Interviewer: The target is a tetratricopeptide repeat protein from Nocardia, possibly just one domain of it: MSHQATYVGRPGDAVDLARAAQIAARSAGLPALEAGCHMVEAHGHAARSDARSCGGSLNAAERAFDRDSPVRPTWLAYLDSAYMSAKAGQCFRDLGENDRAAVLARRSLDMSDGFQRGKVFNLCLLASSLIPEDPHEAVRIGTQALELSGTVESRRTRAYLRDVRARLAPYRDIPVVEEFRDRVANVRSV

The starting binder is a nanobody of 122 residues: EVQLQASGGGLVQAGGSLRLSCAASGSDFPVLIWAWYRQSPGKERELVAKSTAAGTYLADSVKGRFTISNDAAKNTVDLQMNSLKPEDTAVYYCNALVFVPDGGDMEIAKVWGQGTQVTVSS

Predicted complex (target, then binder):
């Protein structure tokens, strides 16, 4: 191993790194990148249940994104409206605001048209947001994510699916939930 | 995967100069913040220089002797070390704060390069 990547294992670390990156992105004159850095900070606050700070970071991300130019570097194409909606949805899910998370995940899915890995992430976000109120629908959406993941080779898509599986653990008495959980558990074995 | 490759180390006499370079590969994203650290035997790793969008920083022990510069187009950073002293002997490490994209998600990470030995003889 010739190097180490140090990233998100603790929410406070993510906030500190995101703040450093915000200064760099603003000074570089890249509003979409600055907005992305604010979204990473927002998620750090959500992960530690800090709804007030999360809201502040989400507002800062929106203001930065509003300054974005239609002419921007190709590598910034990743930081679009679909990304912003999905990341905000992730924040609200982690804060326990599942209805708003589902709305934002659906909005992101409606905007996305090219990134299969991003679609798996958004389907998993939507599925996990639906679990408390409708575990049957969560499994239906999660199954779509599982089937799509078979066409995308990524360690992170497997992690997204395992997160949905873990969140479904309290609902194992529902047959379709247990069946889905078994399918996800066997993905690595195949 | 983002990787950093450091180079330019070696053996030099006191009063001499060396130029260290570090290049980032495996990402289309520019490095957000560059840093150089060093570690002498038996001592803790210490920050030597940092290049941020807000400016540069140099540790007091190297001010006036070292200069940090970067090339955003090549995604590289250099550390020009002049008037080297035996106490500058250390393994030097570059470090970068980067975006790490993953489809529908994106994270911010610090990445370390392999060390490069600098030895300053009397």
């Amino acid at each position: 191993m010739s190097h180490q990547a140090t990233y998100v294992g603790r929410p406070g670390d993510a906030v500190d790194l995101a703040r450093a990156a915000q200064i760099a992105a603003r000074s570089a004159g890249l509003p979409a990148l600055e907005a992305g850095c604010h979204m990473v900070e927002a998620h750090g606050h959500a992960a530690r249940s800090d709804a007030r700070s999360c809201g502040g970071s989400l507002n800062a991300a929106e203001r930065a994104f509003d300054r974005d130019s239609p002419v921007r570097p190709t590598w910034l194409a990743y930081l679009d409206s679909a990304y912003m909606s999905a990341k905000a949805g992730q924040c609200f899910r982690d804060l326990g605001e599942n209805d708003r998370a589902a709305v934002l995940a659906r909005r992101s899915l409606d905007m996305s048209d090219g990134f299969q890995r991003g679609k798996v992430f958004n389907l998993c976000l939507l599925a996990s947001s639906l679990i408390p109120e409708d575990p049957h629908e969560a499994v239906r959406i999660g199954t779509q994510a599982l089937e799509l993941s078979g066409t995308v080779e990524s360690r992170r898509t497997r992690a997204y699916l395992r997160d949905v599986r873990a969140r479904l653990a309290p609902y194992r008495d529902i047959p379709v939930v247990e069946e889905f959980r078994d399918r996800v558990a066997n993905v690595r074995s195949v | 995967e983002v990787q950093l490759q450091a180079s330019g180390g070696g053996l030099v006499q006191a009063g001499g100069s060396l130029r260290l370079s570090c290049a980032a590969s495996g990402s289309d994203f520019p490095v957000l913040i560059w840093a150089w650290y060093r570690q002498s035997p038996g001592k803790e790793r210490e920050l030597v220089a940092k290049s941020t969008a807000a400016g540069t920083y140099l540790a007091d022990s190297v001010k006036g002797r070292f200069t940090i510069s970067n090339d955003a187009a090549k995604n590289t950073v250099d550390l020009q070390m002049n008037s080297l002293k035996p106490e500058d002997t250390a393994v030097y490490y570059c470090n970068a704060l980067v975006f790490v994209p993953d489809g529908g998600d994106m994270e911010i990470a610090k990445v370390w390069g392999q060390g490069t030995q600098v030895t300053v003889s009397s």

Where do they meet?

Designer: On a largely helical surface. Nothing here rests on measured binding; every structure and effect is a prediction. Numbering runs sequentially along each chain, not by an antibody scheme.

The target offers a nonpolar patch formed by L17, A18, A20, A21, L33, C37 and V40, along with the aromatics W75, Y78 and Y83. The binder covers this area with CDR1 and a long CDR3, whose D102 and D105 form salt bridges with target R156 and K87, respectively. Each trial makes one swap in the working design, the best binder so far.

Interviewer: The first trial is P101→V, in CDR3. What happens?

Designer: It is predicted to be tolerated, with little change. Valine rests against target Y78 just as proline does, so one compact nonpolar side chain seems to stand in for another. Binder D102 and G103 gain hydrogen bonds to target R156 and S154, without a clear benefit. The starting binder remains the working design.

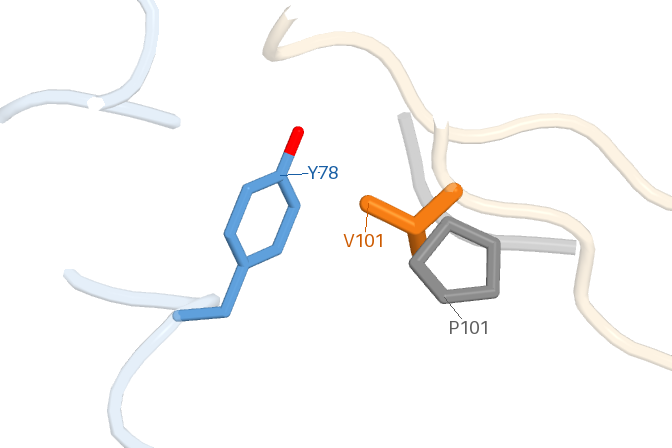
P101→V beside target Y78, with the old side chain gray, the new one orange and target residues blue. Each close-up shows one of several predicted models, with close polar atoms joined by dashes; some don't hold up in repeat predictions, and the text doesn't count them.

Interviewer: And A53→Q, in CDR2?

Designer: Predicted binding stays about the same. Alanine touches target S27, whereas glutamine lies against A28, and binder V111 picks up target A5. The amide finds no hydrogen-bond partner on the target, which may be why the extra length earns nothing. Alanine stays.

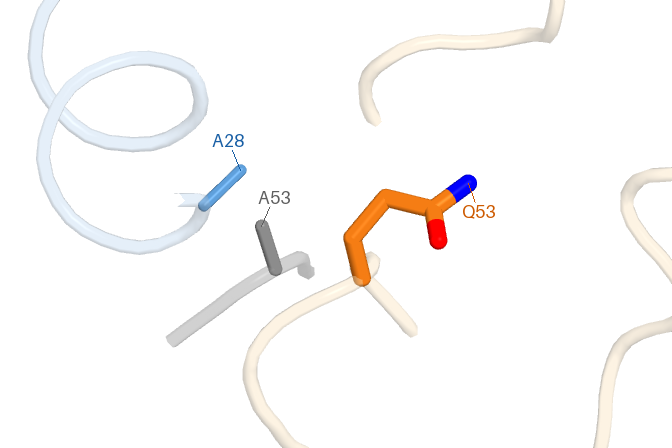
A53→Q near target A28, with the old binder overlaid on the new pose.

Interviewer: What about I108→A, in CDR3?

Designer: That is predicted to be severely damaging. Isoleucine nestles among target L17, A18, A21, C37 and V40, and with alanine the binder has no reliable placement. A lone methyl group probably leaves this hydrophobic pocket mostly empty. The swap is dropped.

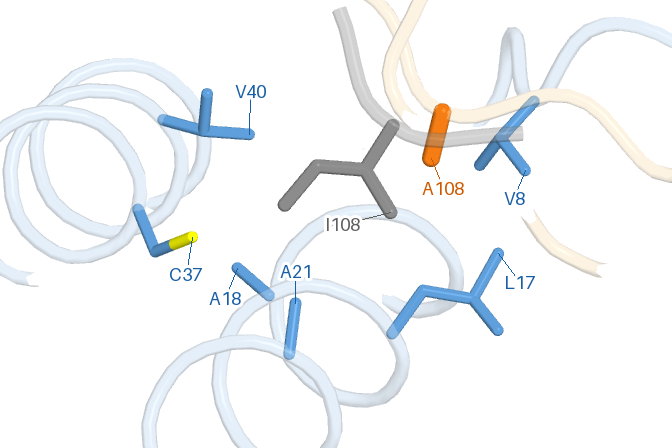
I108→A with target V8, L17, A18, A21, C37 and V40.

Interviewer: How does L32→F fare, in CDR1?

Designer: It is predicted to strengthen binding. Leucine reaches only target A21, while phenylalanine spans A21, A24, L33 and C37. Alanines leave shallow space on a helix surface, and a broad ring plausibly fills it better. The binder resettles and its P101 loses contact with target Y78, but the net gain brings F32 into the working design.

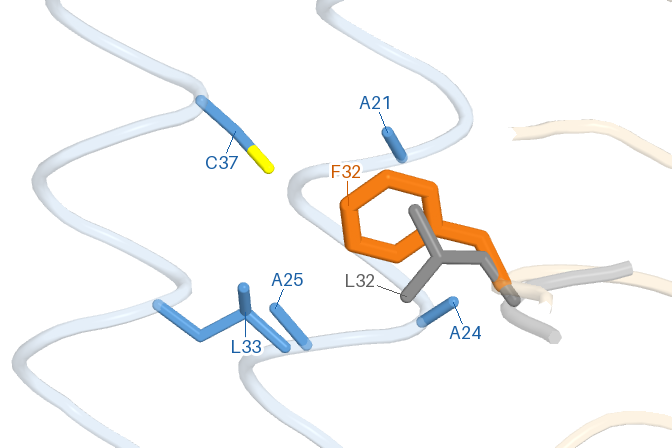
L32→F with target A21, A24, A25, L33 and C37.

Interviewer: Next is G104→F, in CDR3.

Designer: The prediction is weaker binding. Glycine only grazes target F121 and Y160. Phenylalanine reaches A82, Y83, A86, G118 and F121, and the binder moves. Those added contacts don't explain the loss; perhaps the loop needs glycine's backbone freedom, or the ring displaces it. G104 is retained.

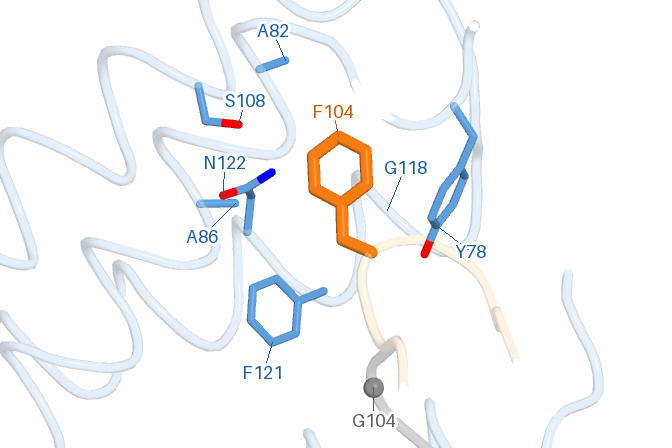
G104→F among target Y78, A82, A86, S108, G118, F121 and N122, with the old binder overlaid on the new pose.

Interviewer: What does K110→L do, near the end of CDR3?

Designer: This swap is predicted to be damaging. Lysine lies against target L17, which its hydrocarbon stem suits, but leucine merely brushes A5, T6 and L17. The binder changes position, and its A53 leaves target S27. In this arrangement the shorter side chain seems poorly seated, so the working design keeps lysine.

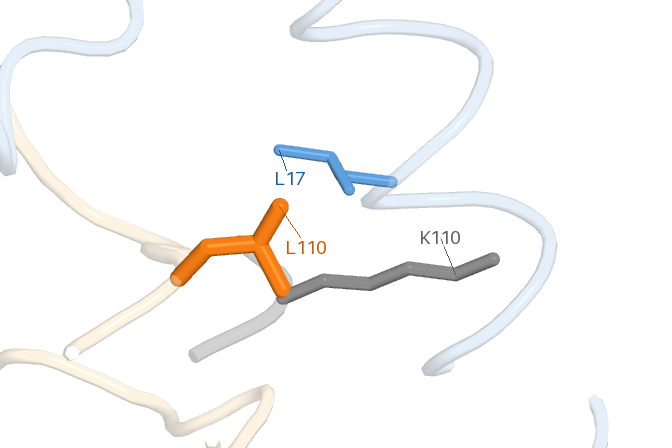
K110→L beside target L17.

Interviewer: And I108→V?

Designer: It is predicted to weaken binding drastically. Isoleucine's fit against target L17, A18, A21, C37 and V40 gives way to a complex too uncertain to describe. Valine is also branched and nonpolar, and only one carbon smaller, which suggests that the pocket needs filling precisely. I108 stays.

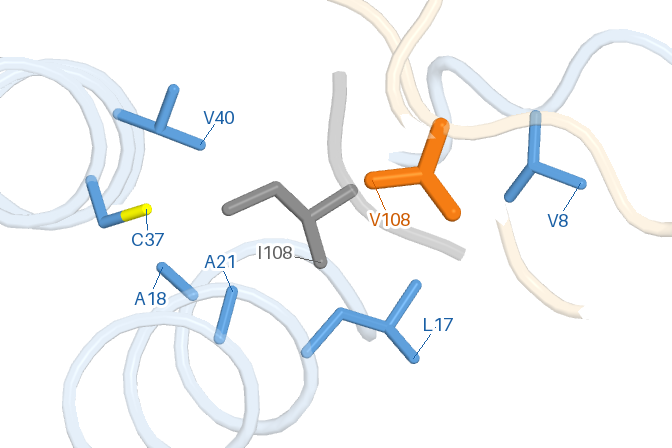
I108→V with target V8, L17, A18, A21, C37 and V40.

Interviewer: How about P101→R?

Designer: Binding is predicted to weaken. Proline has no consistent target contact in this working design, while arginine meets Y78 and binder D102 gains hydrogen bonds to target S154 and R156. However, the binder reorients, separating its A53 from target S27 and its K110 from L17. Accommodating a long side chain may cost more elsewhere than it gains locally. Proline is kept.

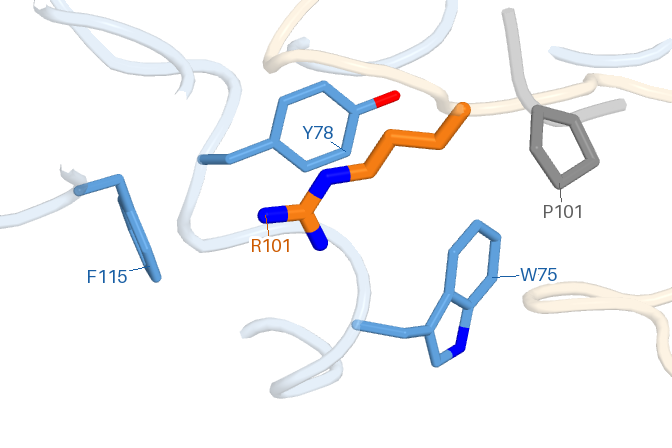
P101→R with target W75, Y78 and F115, with the old binder overlaid on the new pose.

Interviewer: What follows from G103→S, also in CDR3?

Designer: A large predicted loss of binding. Glycine skims target R156 and Y160, and serine makes only glancing contact with those and with Y78, R117 and G118. The binder moves, and its P101 and M106 actually gain contacts, so the contacts don't account for the result. The loop may need a backbone shape that glycine adopts most easily. G103 remains.

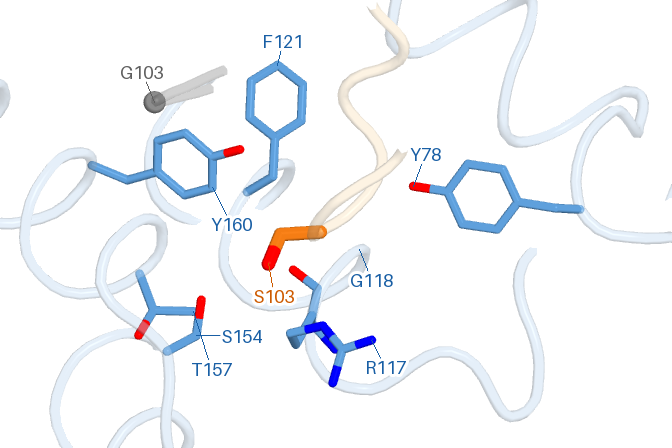
G103→S among target Y78, R117, G118, F121, S154, T157 and Y160, with the old binder overlaid on the new pose.

Interviewer: Then I33→F, in CDR1?

Designer: That is predicted to be highly damaging. Isoleucine sits lightly against target A20 and A24, and with phenylalanine no dependable binding arrangement emerges. There may be too little room for a ring against this part of the helix, even though one fits at neighboring binder position 32. Isoleucine stays.

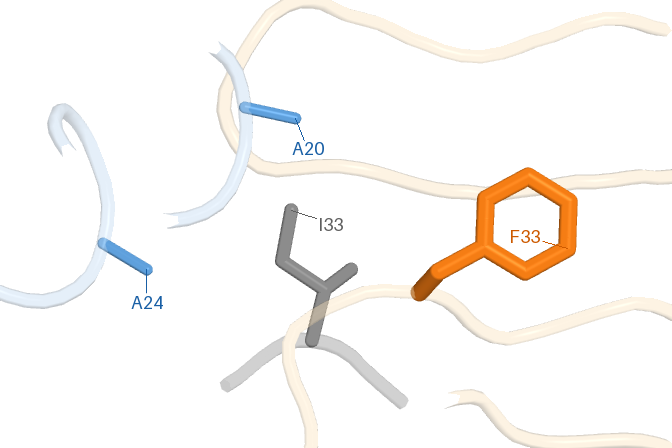
I33→F beside target A20 and A24.

Interviewer: What about A53→F?

Designer: It is predicted to be tolerated, without a clear gain. Alanine now contacts target S27 and A28, while the ring lies on A24 and A28. Binder F29 also gains target Y78, and A109 gains Y7. With glutamine neutral as well, position 53 looks like a permissive edge of the interface. The working design is unchanged.

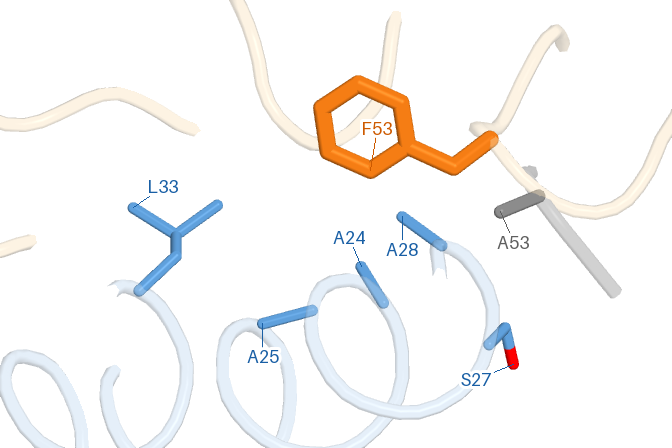
A53→F with target A24, A25, S27, A28 and L33.

Interviewer: And P30→Y, in CDR1?

Designer: This one is predicted to be advantageous. Proline contacts only target W75; tyrosine keeps that and adds L30 and L33, probably because its ring can cover more of this hydrophobic surface. As the binder adjusts, its F29 gives up target W75, P101 regains Y78, and M106 reaches G36 and V40. Y30 joins F32 in the working design.

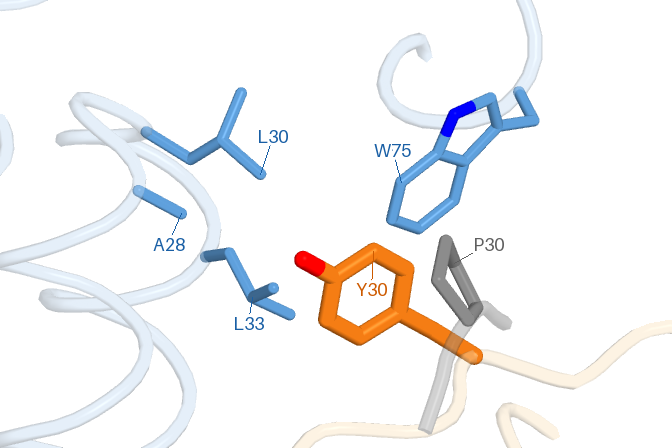
P30→Y with target A28, L30, L33 and W75.

Interviewer: What does K110→L do on this background?

Designer: Here it is predicted to strengthen binding. Leucine takes over lysine's contact with target L17, a good nonpolar match. Binder D105 gains a hydrogen bond to target Y83 and closer contact with K87, although M106 loses Y83. The only difference from the earlier K110→L trial is Y30, so the altered seating that comes with it plausibly lets leucine fit. L110 is carried forward.

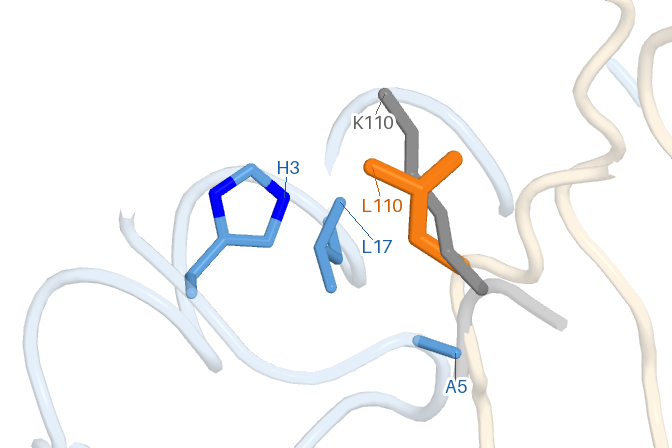
K110→L with target H3, A5 and L17.

Interviewer: How does P101→W turn out?

Designer: It is predicted to be damaging. Tryptophan adds target W75 to proline's contact with Y78, and there are some gains elsewhere. But binder F99 loses target Y78, and D105 loses hydrogen bonds to Y78 and Y83. The bulky ring appears to disturb the rest of the loop, and proline stays.

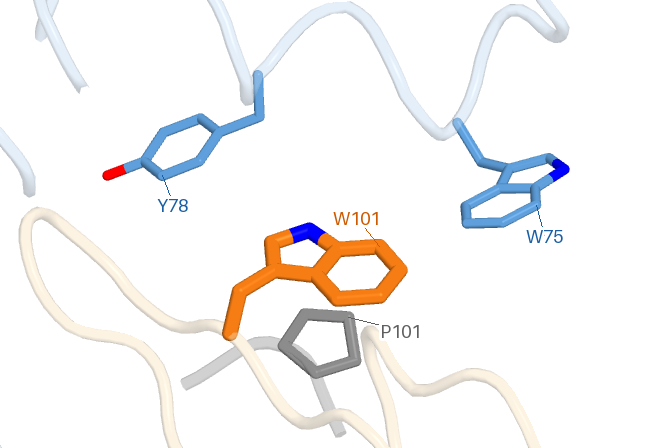
P101→W beside target W75 and Y78.

Interviewer: And P101→M?

Designer: Methionine is predicted to weaken binding too. It extends beyond target Y78 to W75 and L79, yet binder F99 again loses Y78 and D105 loses the same hydrogen bonds. Flexibility apparently does not make up for the added size. The swap is not kept.

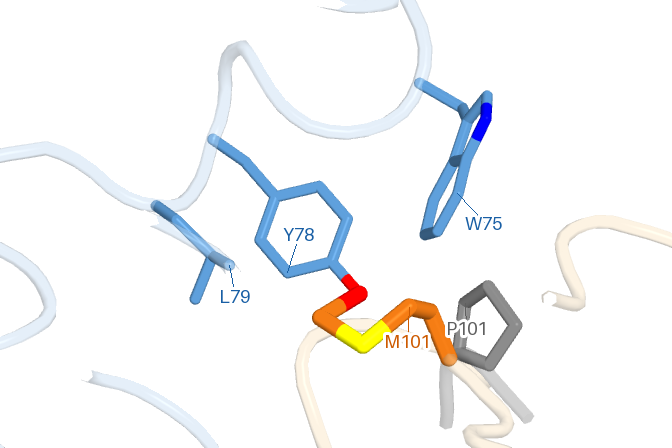
P101→M with target W75, Y78 and L79.

Interviewer: What about P101→F?

Designer: The predicted damage is large. The ring reaches target W75 as well as Y78, and binder D28 gains a salt bridge with target R117. Meanwhile, binder Y30 comes away from target L30 and L33, and F32 trades A21 for A25. Bulk at position 101 again seems to unsettle useful contacts elsewhere, so proline remains.

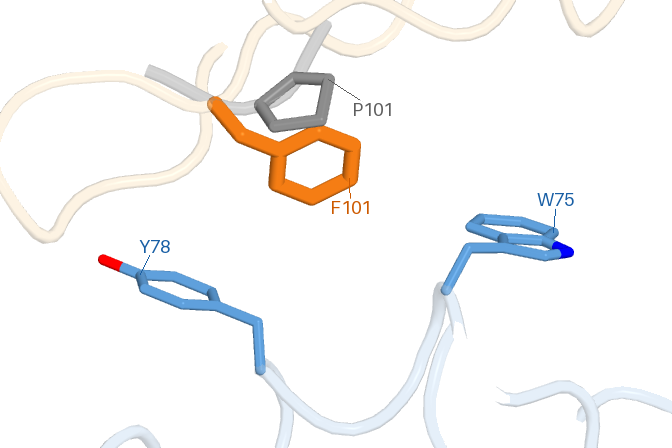
P101→F beside target W75 and Y78.

Interviewer: Next is V111→I, at the end of CDR3.

Designer: That swap is predicted to be neutral. Valine is only in faint contact with target A5 and T6, and isoleucine has no lasting partner. The position probably contributes little to the interface, and the working design keeps valine.

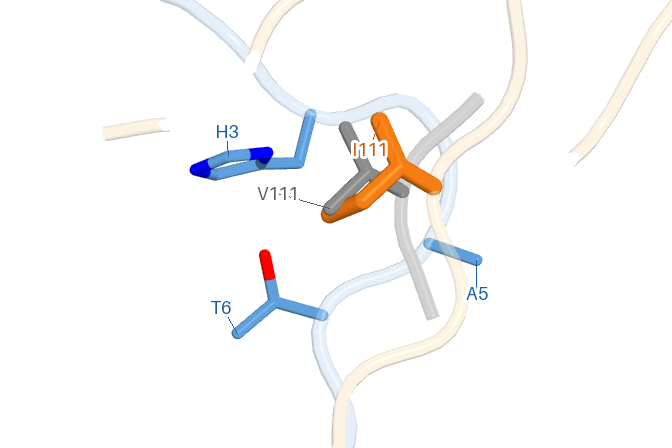
V111→I near target H3, A5 and T6.

Interviewer: And I108→P?

Designer: Predicted binding weakens sharply. Proline retains target V40 but loses L17, A18, A21 and C37. The binder repositions, and despite some new contacts, its D105 loses the hydrogen bond to target Y83 and the close fit against K87. Like alanine and valine, proline probably underfills the pocket, and it also constrains the backbone. I108 is retained.

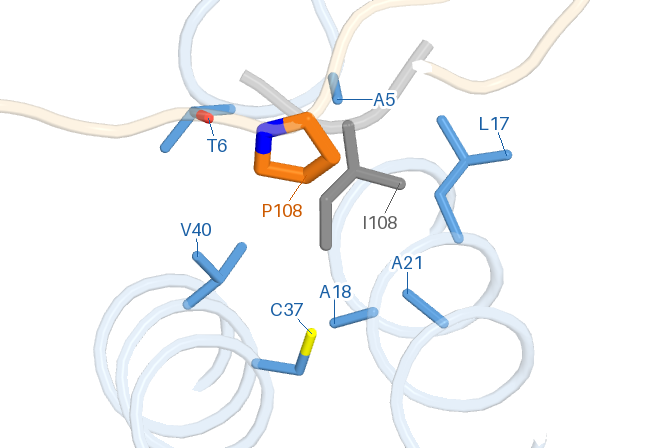
I108→P with target A5, T6, L17, A18, A21, C37 and V40.

Interviewer: Which design comes out best overall?

Designer: The one combining L32→F, P30→Y and K110→L. It is predicted to bind much more strongly than the starting nanobody, and its interface is modelled with confidence.

Its sequence is: EVQLQASGGGLVQAGGSLRLSCAASGSDFYVFIWAWYRQSPGKERELVAKSTAAGTYLADSVKGRFTISNDAAKNTVDLQMNSLKPEDTAVYYCNALVFVPDGGDMEIALVWGQGTQVTVSS

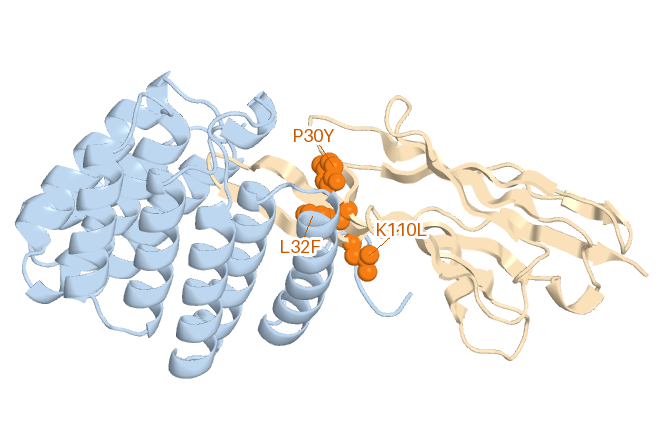
The final complex, with the target pale blue, the binder pale orange and the side chains that differ from the start as orange spheres.

Interviewer: So what does this target want from a binder?

Designer: The predictions favor close hydrophobic coverage of its helices. Binder I108 fills the pocket of target L17, A18, A21, C37 and V40, and every smaller replacement tried is very costly. Aromatic rings suit binder position 32, over target A21, A24, L33 and C37, and position 30, over target L30, L33 and W75. Leucine at binder 110 suits target L17, but only with Y30 present.

Binder L97, F99 and M106 extend the nonpolar surface, while the acidic D102 and D105 pair with target R156 and K87. These positions are not varied, so their value is inferred from contacts alone.

The predictions also favor keeping binder 101 compact, as proline or, on the starting background, valine, and keeping glycine at 103 and 104. Positions 53 and 111 accept the swaps tried but offer no clear gain. The things to avoid are shrinking I108, putting a ring at 33, and adding bulk at 101, 103 or 104, where new local contacts come with weaker predicted binding overall.